A methionine sits in the middle of a glycine-rich loop on holo-[acyl-carrier-protein] synthase from Alphaproteobacteria. That loop and the neighboring helices, lined with arginines and phenylalanines, form the site for an antibody Fv. Every structure and outcome here is computed, and none has been confirmed by experiment.

Target sequence: MIIGIGSDLIDIRRVEKTLDRFGERFTNRVFTEIERAKSDRRKMRAASYAKRFAAKEACSKALGSGISMGVAWKELGVVNLPSGKPTIELTGSARERLDSLTPQGLVARIDVTITDDYPLAQAFVVISAWPSDWPVNV

Starting Fv: VH: QVQLLESGAELARPGASVKLSCKASGYTSTPASFQWVRQRPGQGLEWIGAIYSGGGGTRYSQKFKGKATLTADTSSSTASMQLSSLASEDSAVYYCARDHGTDNYWGQGTSVTVSS VL: DIQMTQSPSSLSASLGGKVTITCKANQDVGFDVAWYQHKPGKGPRLLIYYLAFLLSGISSRFSGSGSGRDYSFSISNLEPEDAATYYCLQSDGSSLTFGGGTKLEIK

Backbone model:
């Protein structure tokens, strides 16, 4: 069953400006070590950061969070499964909120897709609940 | 397009309670959070608290703990705030807002007047 | 508790000009700063979140910045509809704190 859905569209140029103005102060505050390592290796560094930022915002919407009921941005970490498929790891308050939305006896799965077409980056997140013995593809 | 439909103006005596409501209409993504803010005459904005409609989690300004009680009904997309033990300083315009990520929508405000 | 001291309390400026409003926090609040516009008879309107990110549909004439304990908000190329009261807002994930507000008049 679907627990939540979220999408986000962001202007990469806004993230470029933020990276130029604030540098590591911004990236260290918002992104996990894994996310920074991946984005800093990319030729299109700002696009990589923008896509991950959009994924975090989309995931926040899927959880029903707003900017006022925030979860820390680092608690919404974009990672890749062994298959190369992206997902989001939730920690701290974000994980607690997901657990509160997940029906007892089920496990939550987070599916994300991210894309960009300069100057826009986009993410879609679906959070679904599954029986614990349901097959998981990796 | 989301619209917030707020309950009507309230006139109350000191010591009474009132309940304000805020209903989201139109197409709304779920779950979401609701915030409450007030503005006393001649004063700035004051944050009262917030409630998460999906799990019922609440947060309160320290000033309003014991004064305000927030509830939400996900099936009707309605948030409610009960103000108790009303005093003259509680006379204000009360705003609700609905947050869903960066989607931030505000009501037009509900006047509460506390007079003896 | 976080405290946000906003200045000036009021400001008058000419069409086409630029204004800057400041908020000083009692501690470093990082990027957890937003800016709201409030007009009489209407609900507040969020303009900028997370220090410098403009909401979708908000003019690029608005900008936000800051570091340490000092945060600023600017409006360039002032238009008549910019007359309003502006508030900084700090969110620490558990509570929100507004600044005292700045009433902007356009002459």

Numbering runs sequentially along each chain. Binder residues carry VH or VL, and each variant is compared with the parent, the best design so far.

## VH 102 and VL 31

Q: What happens with VH T102Q and VL F31W?

A: The model predicts a large loss. In the parent, VL Phe31 lies against target Phe22, Arg25, Phe26 and Arg29, where a flat ring can meet both aromatics and arginines. VH Thr102 only grazes target Glu57 and Lys61. Both replacements are bigger and may crowd the site, but the variant cannot be placed reliably, so the cause stays open.

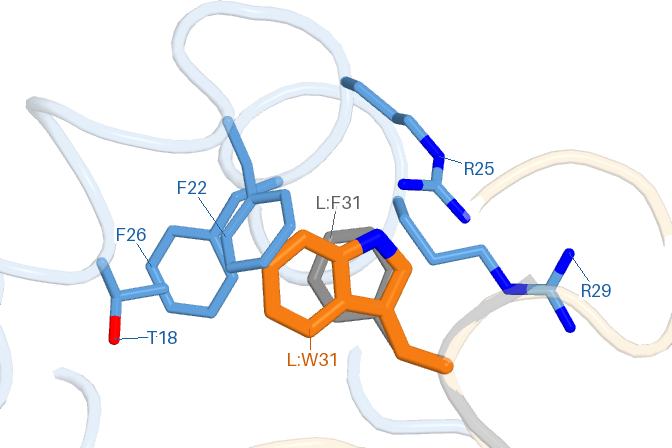
VL F31W, with the variant laid onto the parent's pose, near target Phe22, Arg25, Phe26 and Arg29 (old side chain gray, new orange, target blue). Here and below, any dashes link polar atoms that lie close in one sampled model; the text counts only contacts that most of the models share.

## VH 52, VH 100 and VL 49

Q: How do VH Y52E, VH H100E and VL Y49W fare?

A: This variant is far less likely to bind, by the model, and finds no dependable pose. The parent's VH Tyr52 hydrogen-bonds to the backbone of target Leu63 and rests on Gly64, Arg97 and Leu101. VH His100 bonds to the target Lys61 backbone, and VL Tyr49 to target Glu57. Glutamate cannot supply a ring's broad surface, and tryptophan lacks tyrosine's hydroxyl, so several contacts are probably at risk together.

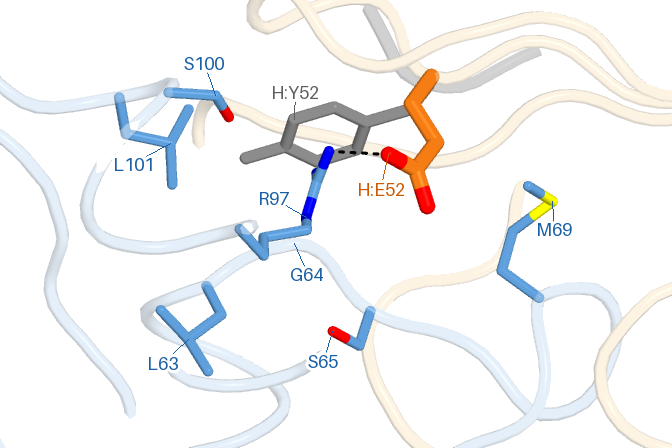
VH Y52E beside target Leu63, Gly64, Arg97 and Leu101.

## VL 30 and VL 31

Q: What about VL G30Q with VL F31D?

A: The pair is predicted to diminish binding sharply, leaving the pose uncertain. VL Gly30 hardly reaches target Arg25 and Arg29. An aspartate next door might seem to suit those arginines, but it offers little to target Phe22 and Phe26, which the old ring also covers.

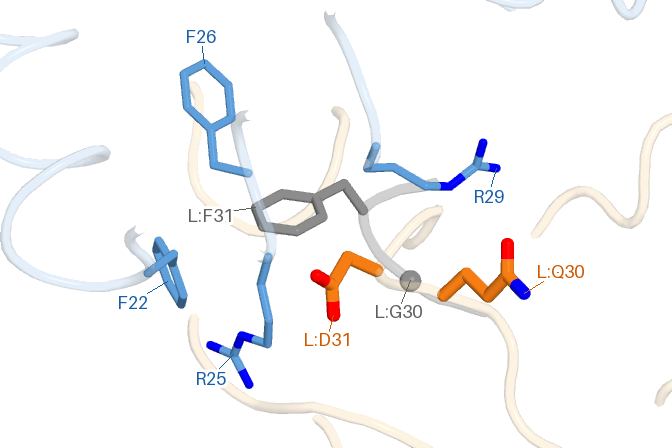
VL F31D and G30Q near target Phe22, Arg25, Phe26 and Arg29.

## VL 31 and VL 55

Q: Where do VL F31S and VL L55I lead?

A: They lead to a steep predicted loss, with no trustworthy pose. VL Leu55 only brushes target Arg14, and isoleucine is similar. The likelier cause is serine, too small and polar to cover the target's phenylalanines, though the mutations are not tested apart.

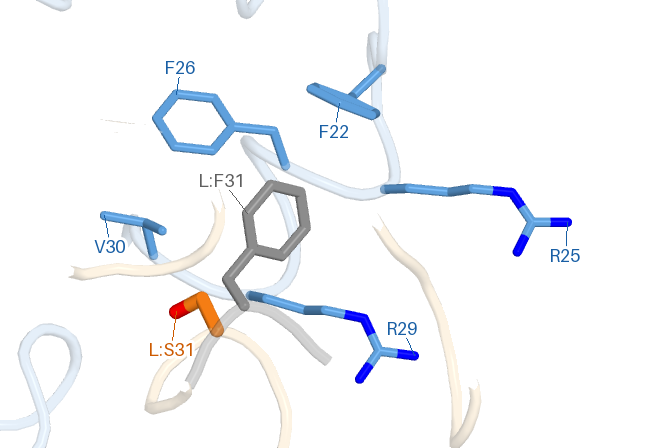
VL F31S facing target Phe22, Arg25, Phe26 and Arg29.

## VL 29, VL 31 and VL 49

Q: What follows from VL V29A, F31Y and Y49P?

A: A much weaker binder is expected. The Fv shifts, and VL Tyr31 leaves the aromatic patch for target Gly70 and Ala72. VL Pro49 loses the bond to target Glu57, and VL Ala29 gives up a faint touch on target Arg29. VH Ser33 also loses its backbone bond to target Gly64, so the disruption spans both chains.

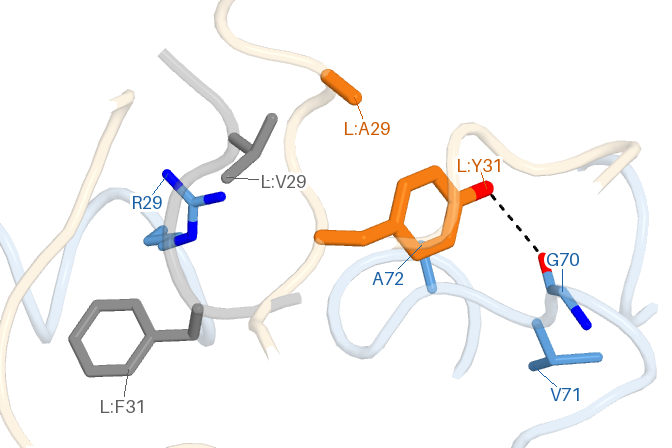
VL F31Y and V29A, with the old binder laid onto the new pose, near target Arg29, Gly70 and Ala72.

## VL 51, VL 53 and VL 96

Q: How does the Fv take VL L51F, F53I and L96W?

A: Predicted binding falls a long way, and the model cannot settle on a pose. In the parent, VL Leu51 meets target Phe22, VL Phe53 sits against target Thr18, Phe26 and Phe53, and VL Leu96 covers target Ser68. All the replacements are hydrophobic, which suggests that shape matters here as well as oiliness.

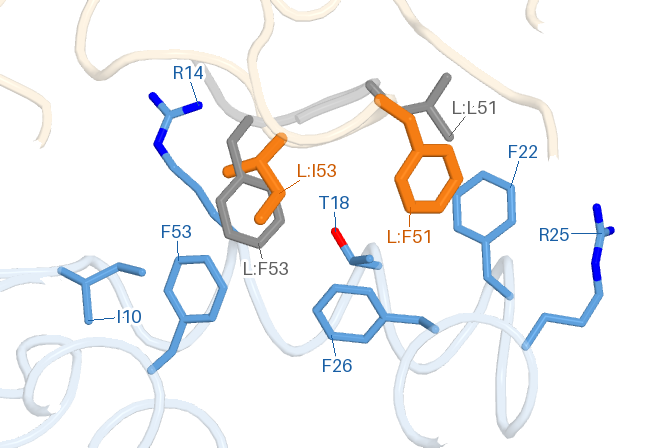
VL F53I and L51F among target Thr18, Phe22, Phe26 and Phe53.

## VH 59 and VH 101

Q: What do VH R59K and VH G101R do?

A: By the model, they make binding far less likely, and no reliable pose emerges. The parent's VH Arg59 leans on target Met69, while VH Gly101 pairs backbone to backbone with target Ser65. Such a close approach may leave no room for arginine, although the lysine could contribute too.

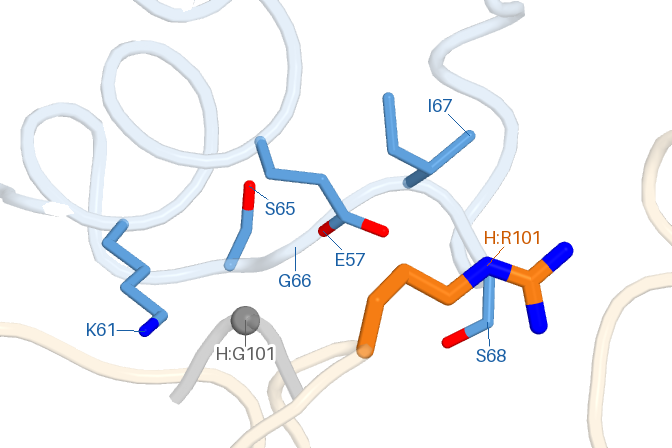
VH G101R near target Glu57, Lys61, Ser65 and Ile67.

## VH 57 and VL 31

Q: And VH G57Q together with VL F31Y?

A: The result is a large predicted loss. VL Tyr31 keeps the old ring's contacts and adds a hydrogen bond to the target Phe26 backbone. VH Gln57 skims target Ser100 instead of Met69. The damage appears at the target loop, where VH Ser33 loses Gly64 and Met69, and VH Tyr52 loses Gly64. Either mutation could be responsible.

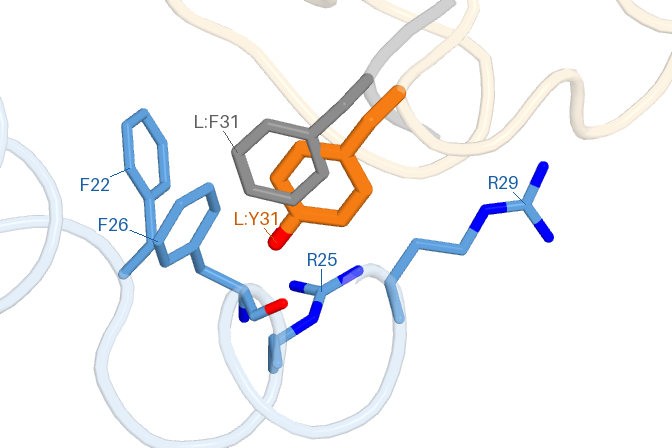
VL F31Y against target Phe22, Arg25, Phe26 and Arg29.

## VH 100 and VL 91

Q: What comes of VH H100Q and VL S91Y?

A: The pair is predicted to boost binding, and this variant becomes the parent. VH Gln100 preserves histidine's packing and backbone bond with target Lys61. VL Tyr91 presses against target Ile67, which serine scarcely reached, plausibly covering more hydrophobic surface. VH Ser33 and VH Arg59 also gain bonds to the target loop's backbone. The two mutations share the credit.

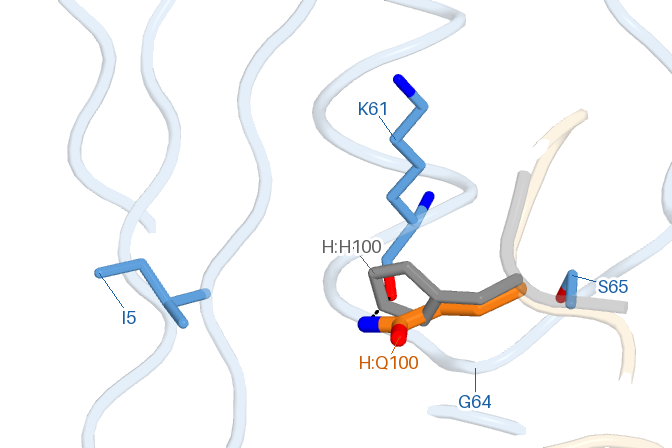
VH H100Q beside target Lys61, Gly64 and Ser65.

## VH 55 and VL 91

Q: How do VH G55D and VL Y91H compare?

A: Predicted binding is essentially unchanged, so the parent stays. VL His91 still lies against target Ile67, hinting that either ring serves, and VH Asp55, like the glycine, only grazes target Ser100. Elsewhere, VH Thr102 gains contact with target Glu57 while VH Tyr52 loses target Leu63 and Leu101, changes that may offset each other.

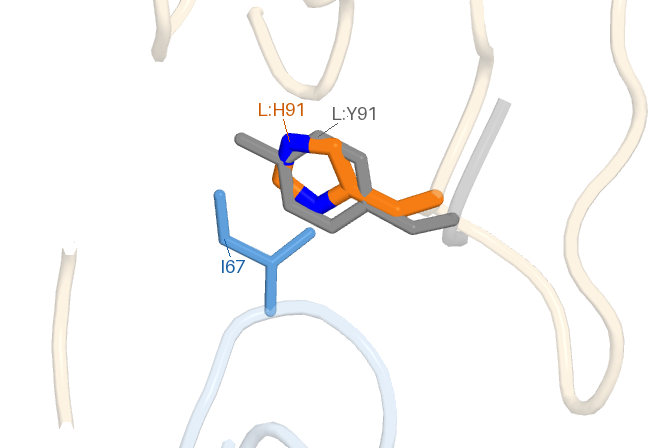
VL Y91H next to target Ile67.

## VL 52 and VL 92

Q: What is the effect of VL A52V and VL D92Y?

A: It is a predicted gain, and both are carried forward. VL Val52 nestles against target Phe22, which alanine only skims in the parent, so a slightly larger hydrophobic group may fit better. VL 92 makes no lasting target contact before or after, so contacts cannot explain any part it plays. The gain comes despite VL Phe53 losing target Ile10 and Val15.

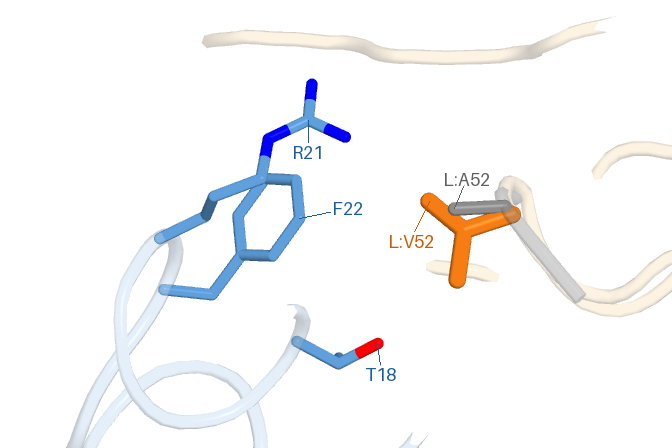
VL A52V near target Thr18, Arg21 and Phe22.

## VH 31, VH 54 and VH 99

Q: What changes with VH P31N, G54V and D99E?

A: This variant is expected to be a stronger binder and takes over as parent. Where proline only packed, VH Asn31 hydrogen-bonds to target Arg97 and the backbones of Ala62 and Leu63. VH Val54 covers target Leu101, which glycine hardly met, and its backbone bonds to target Arg97. The longer VH Glu99 keeps aspartate's bond to target Ser68 and also reaches the backbones of Ile67 and Ser68. VH Tyr52 loses its bond to target Leu63, but the new contacts seem to outweigh that collectively.

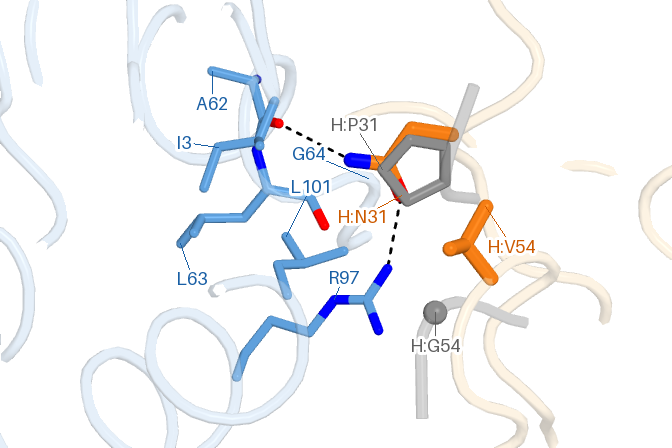
VH P31N and G54V near target Ala62, Leu63, Arg97 and Leu101.

## VH 50 and VL 31

Q: How do VH A50W and VL F31I turn out?

A: The model rates this variant much less likely to bind. VL Ile31 keeps target Phe26 and Arg29 but loses Phe22 and Arg25. VH Trp50 touches target Met69 as alanine does, yet VH Arg59 loses its hold on target Ser68 and Met69, perhaps displaced by the bulk. A new salt bridge from VL Asp32 to target Arg29 does not compensate.

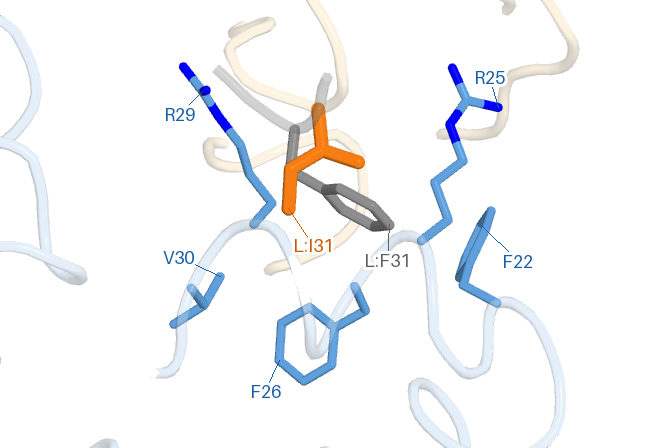
VL F31I facing target Phe22, Arg25, Phe26 and Arg29.

## VH 50 and VL 30

Q: What do VH A50Y and VL G30Y bring?

A: They bring a large predicted loss, so the parent stays. VL Tyr30 engages target Arg29 more closely than glycine does, and VH Tyr50 still meets target Met69. However, VH Gln35 loses target Ser68, and VH Glu99 loses target Gly66 and Ile67. A ring at VH 50 may again be crowding the loop, though neither variant isolates it.

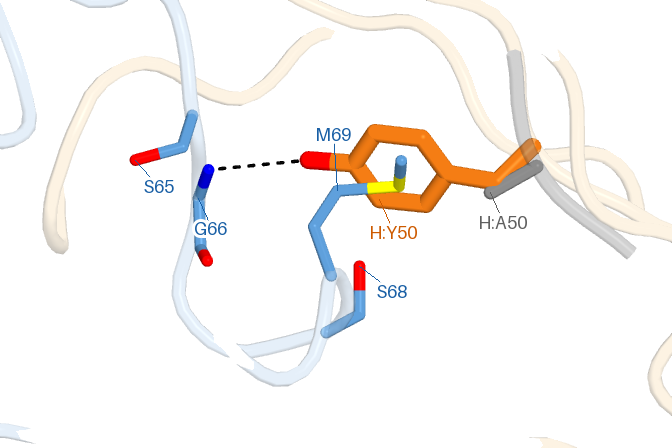
VH A50Y beside target Ser65, Gly66, Ser68 and Met69.

## What the target wants

The best design carries VH P31N, G54V, D99E and H100Q with VL A52V, S91Y and D92Y. It has a confidently modelled interface and is predicted to bind far better than the start.

Final Fv: VH: QVQLLESGAELARPGASVKLSCKASGYTSTNASFQWVRQRPGQGLEWIGAIYSVGGGTRYSQKFKGKATLTADTSSSTASMQLSSLASEDSAVYYCAREQGTDNYWGQGTSVTVSS VL: DIQMTQSPSSLSASLGGKVTITCKANQDVGFDVAWYQHKPGKGPRLLIYYLVFLLSGISSRFSGSGSGRDYSFSISNLEPEDAATYYCLQYYGSSLTFGGGTKLEIK

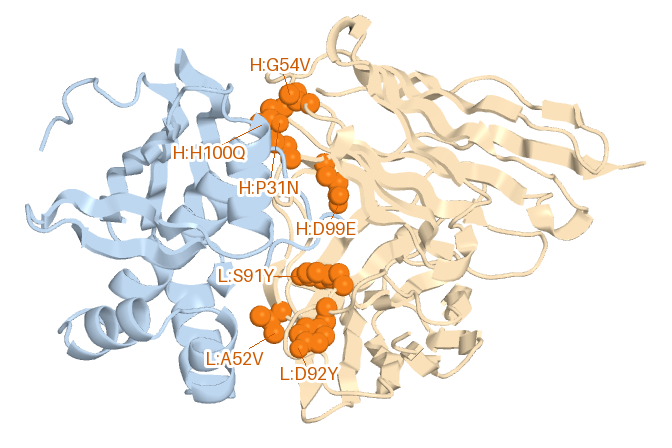
The final complex, with the target pale blue, the binder pale orange and side chains that differ from the start as orange spheres.

Every variant combines mutations, so preferences at single positions are inferences. On the target's aromatic patch around Phe22 and Phe26, the predictions favor well-fitted hydrophobic groups: VL Phe31, Tyr50, Leu51, Val52 and Phe53. Every variant that replaces VL Phe31 shows a large predicted loss, even with another aromatic.

Along target Lys61 to Met69, they favor polar groups that reach exposed backbone, namely VH Asn31, Ser33, Glu99 and Gln100, with glycine at VH 101 for a close approach. They also favor a ring at VL 91 against target Ile67, and VH Tyr52 and Val54 near target Arg97 and Leu101. They argue against bulk at VH 50 or VH 101, and against any new contact that costs the Fv its grip on the glycine-rich loop.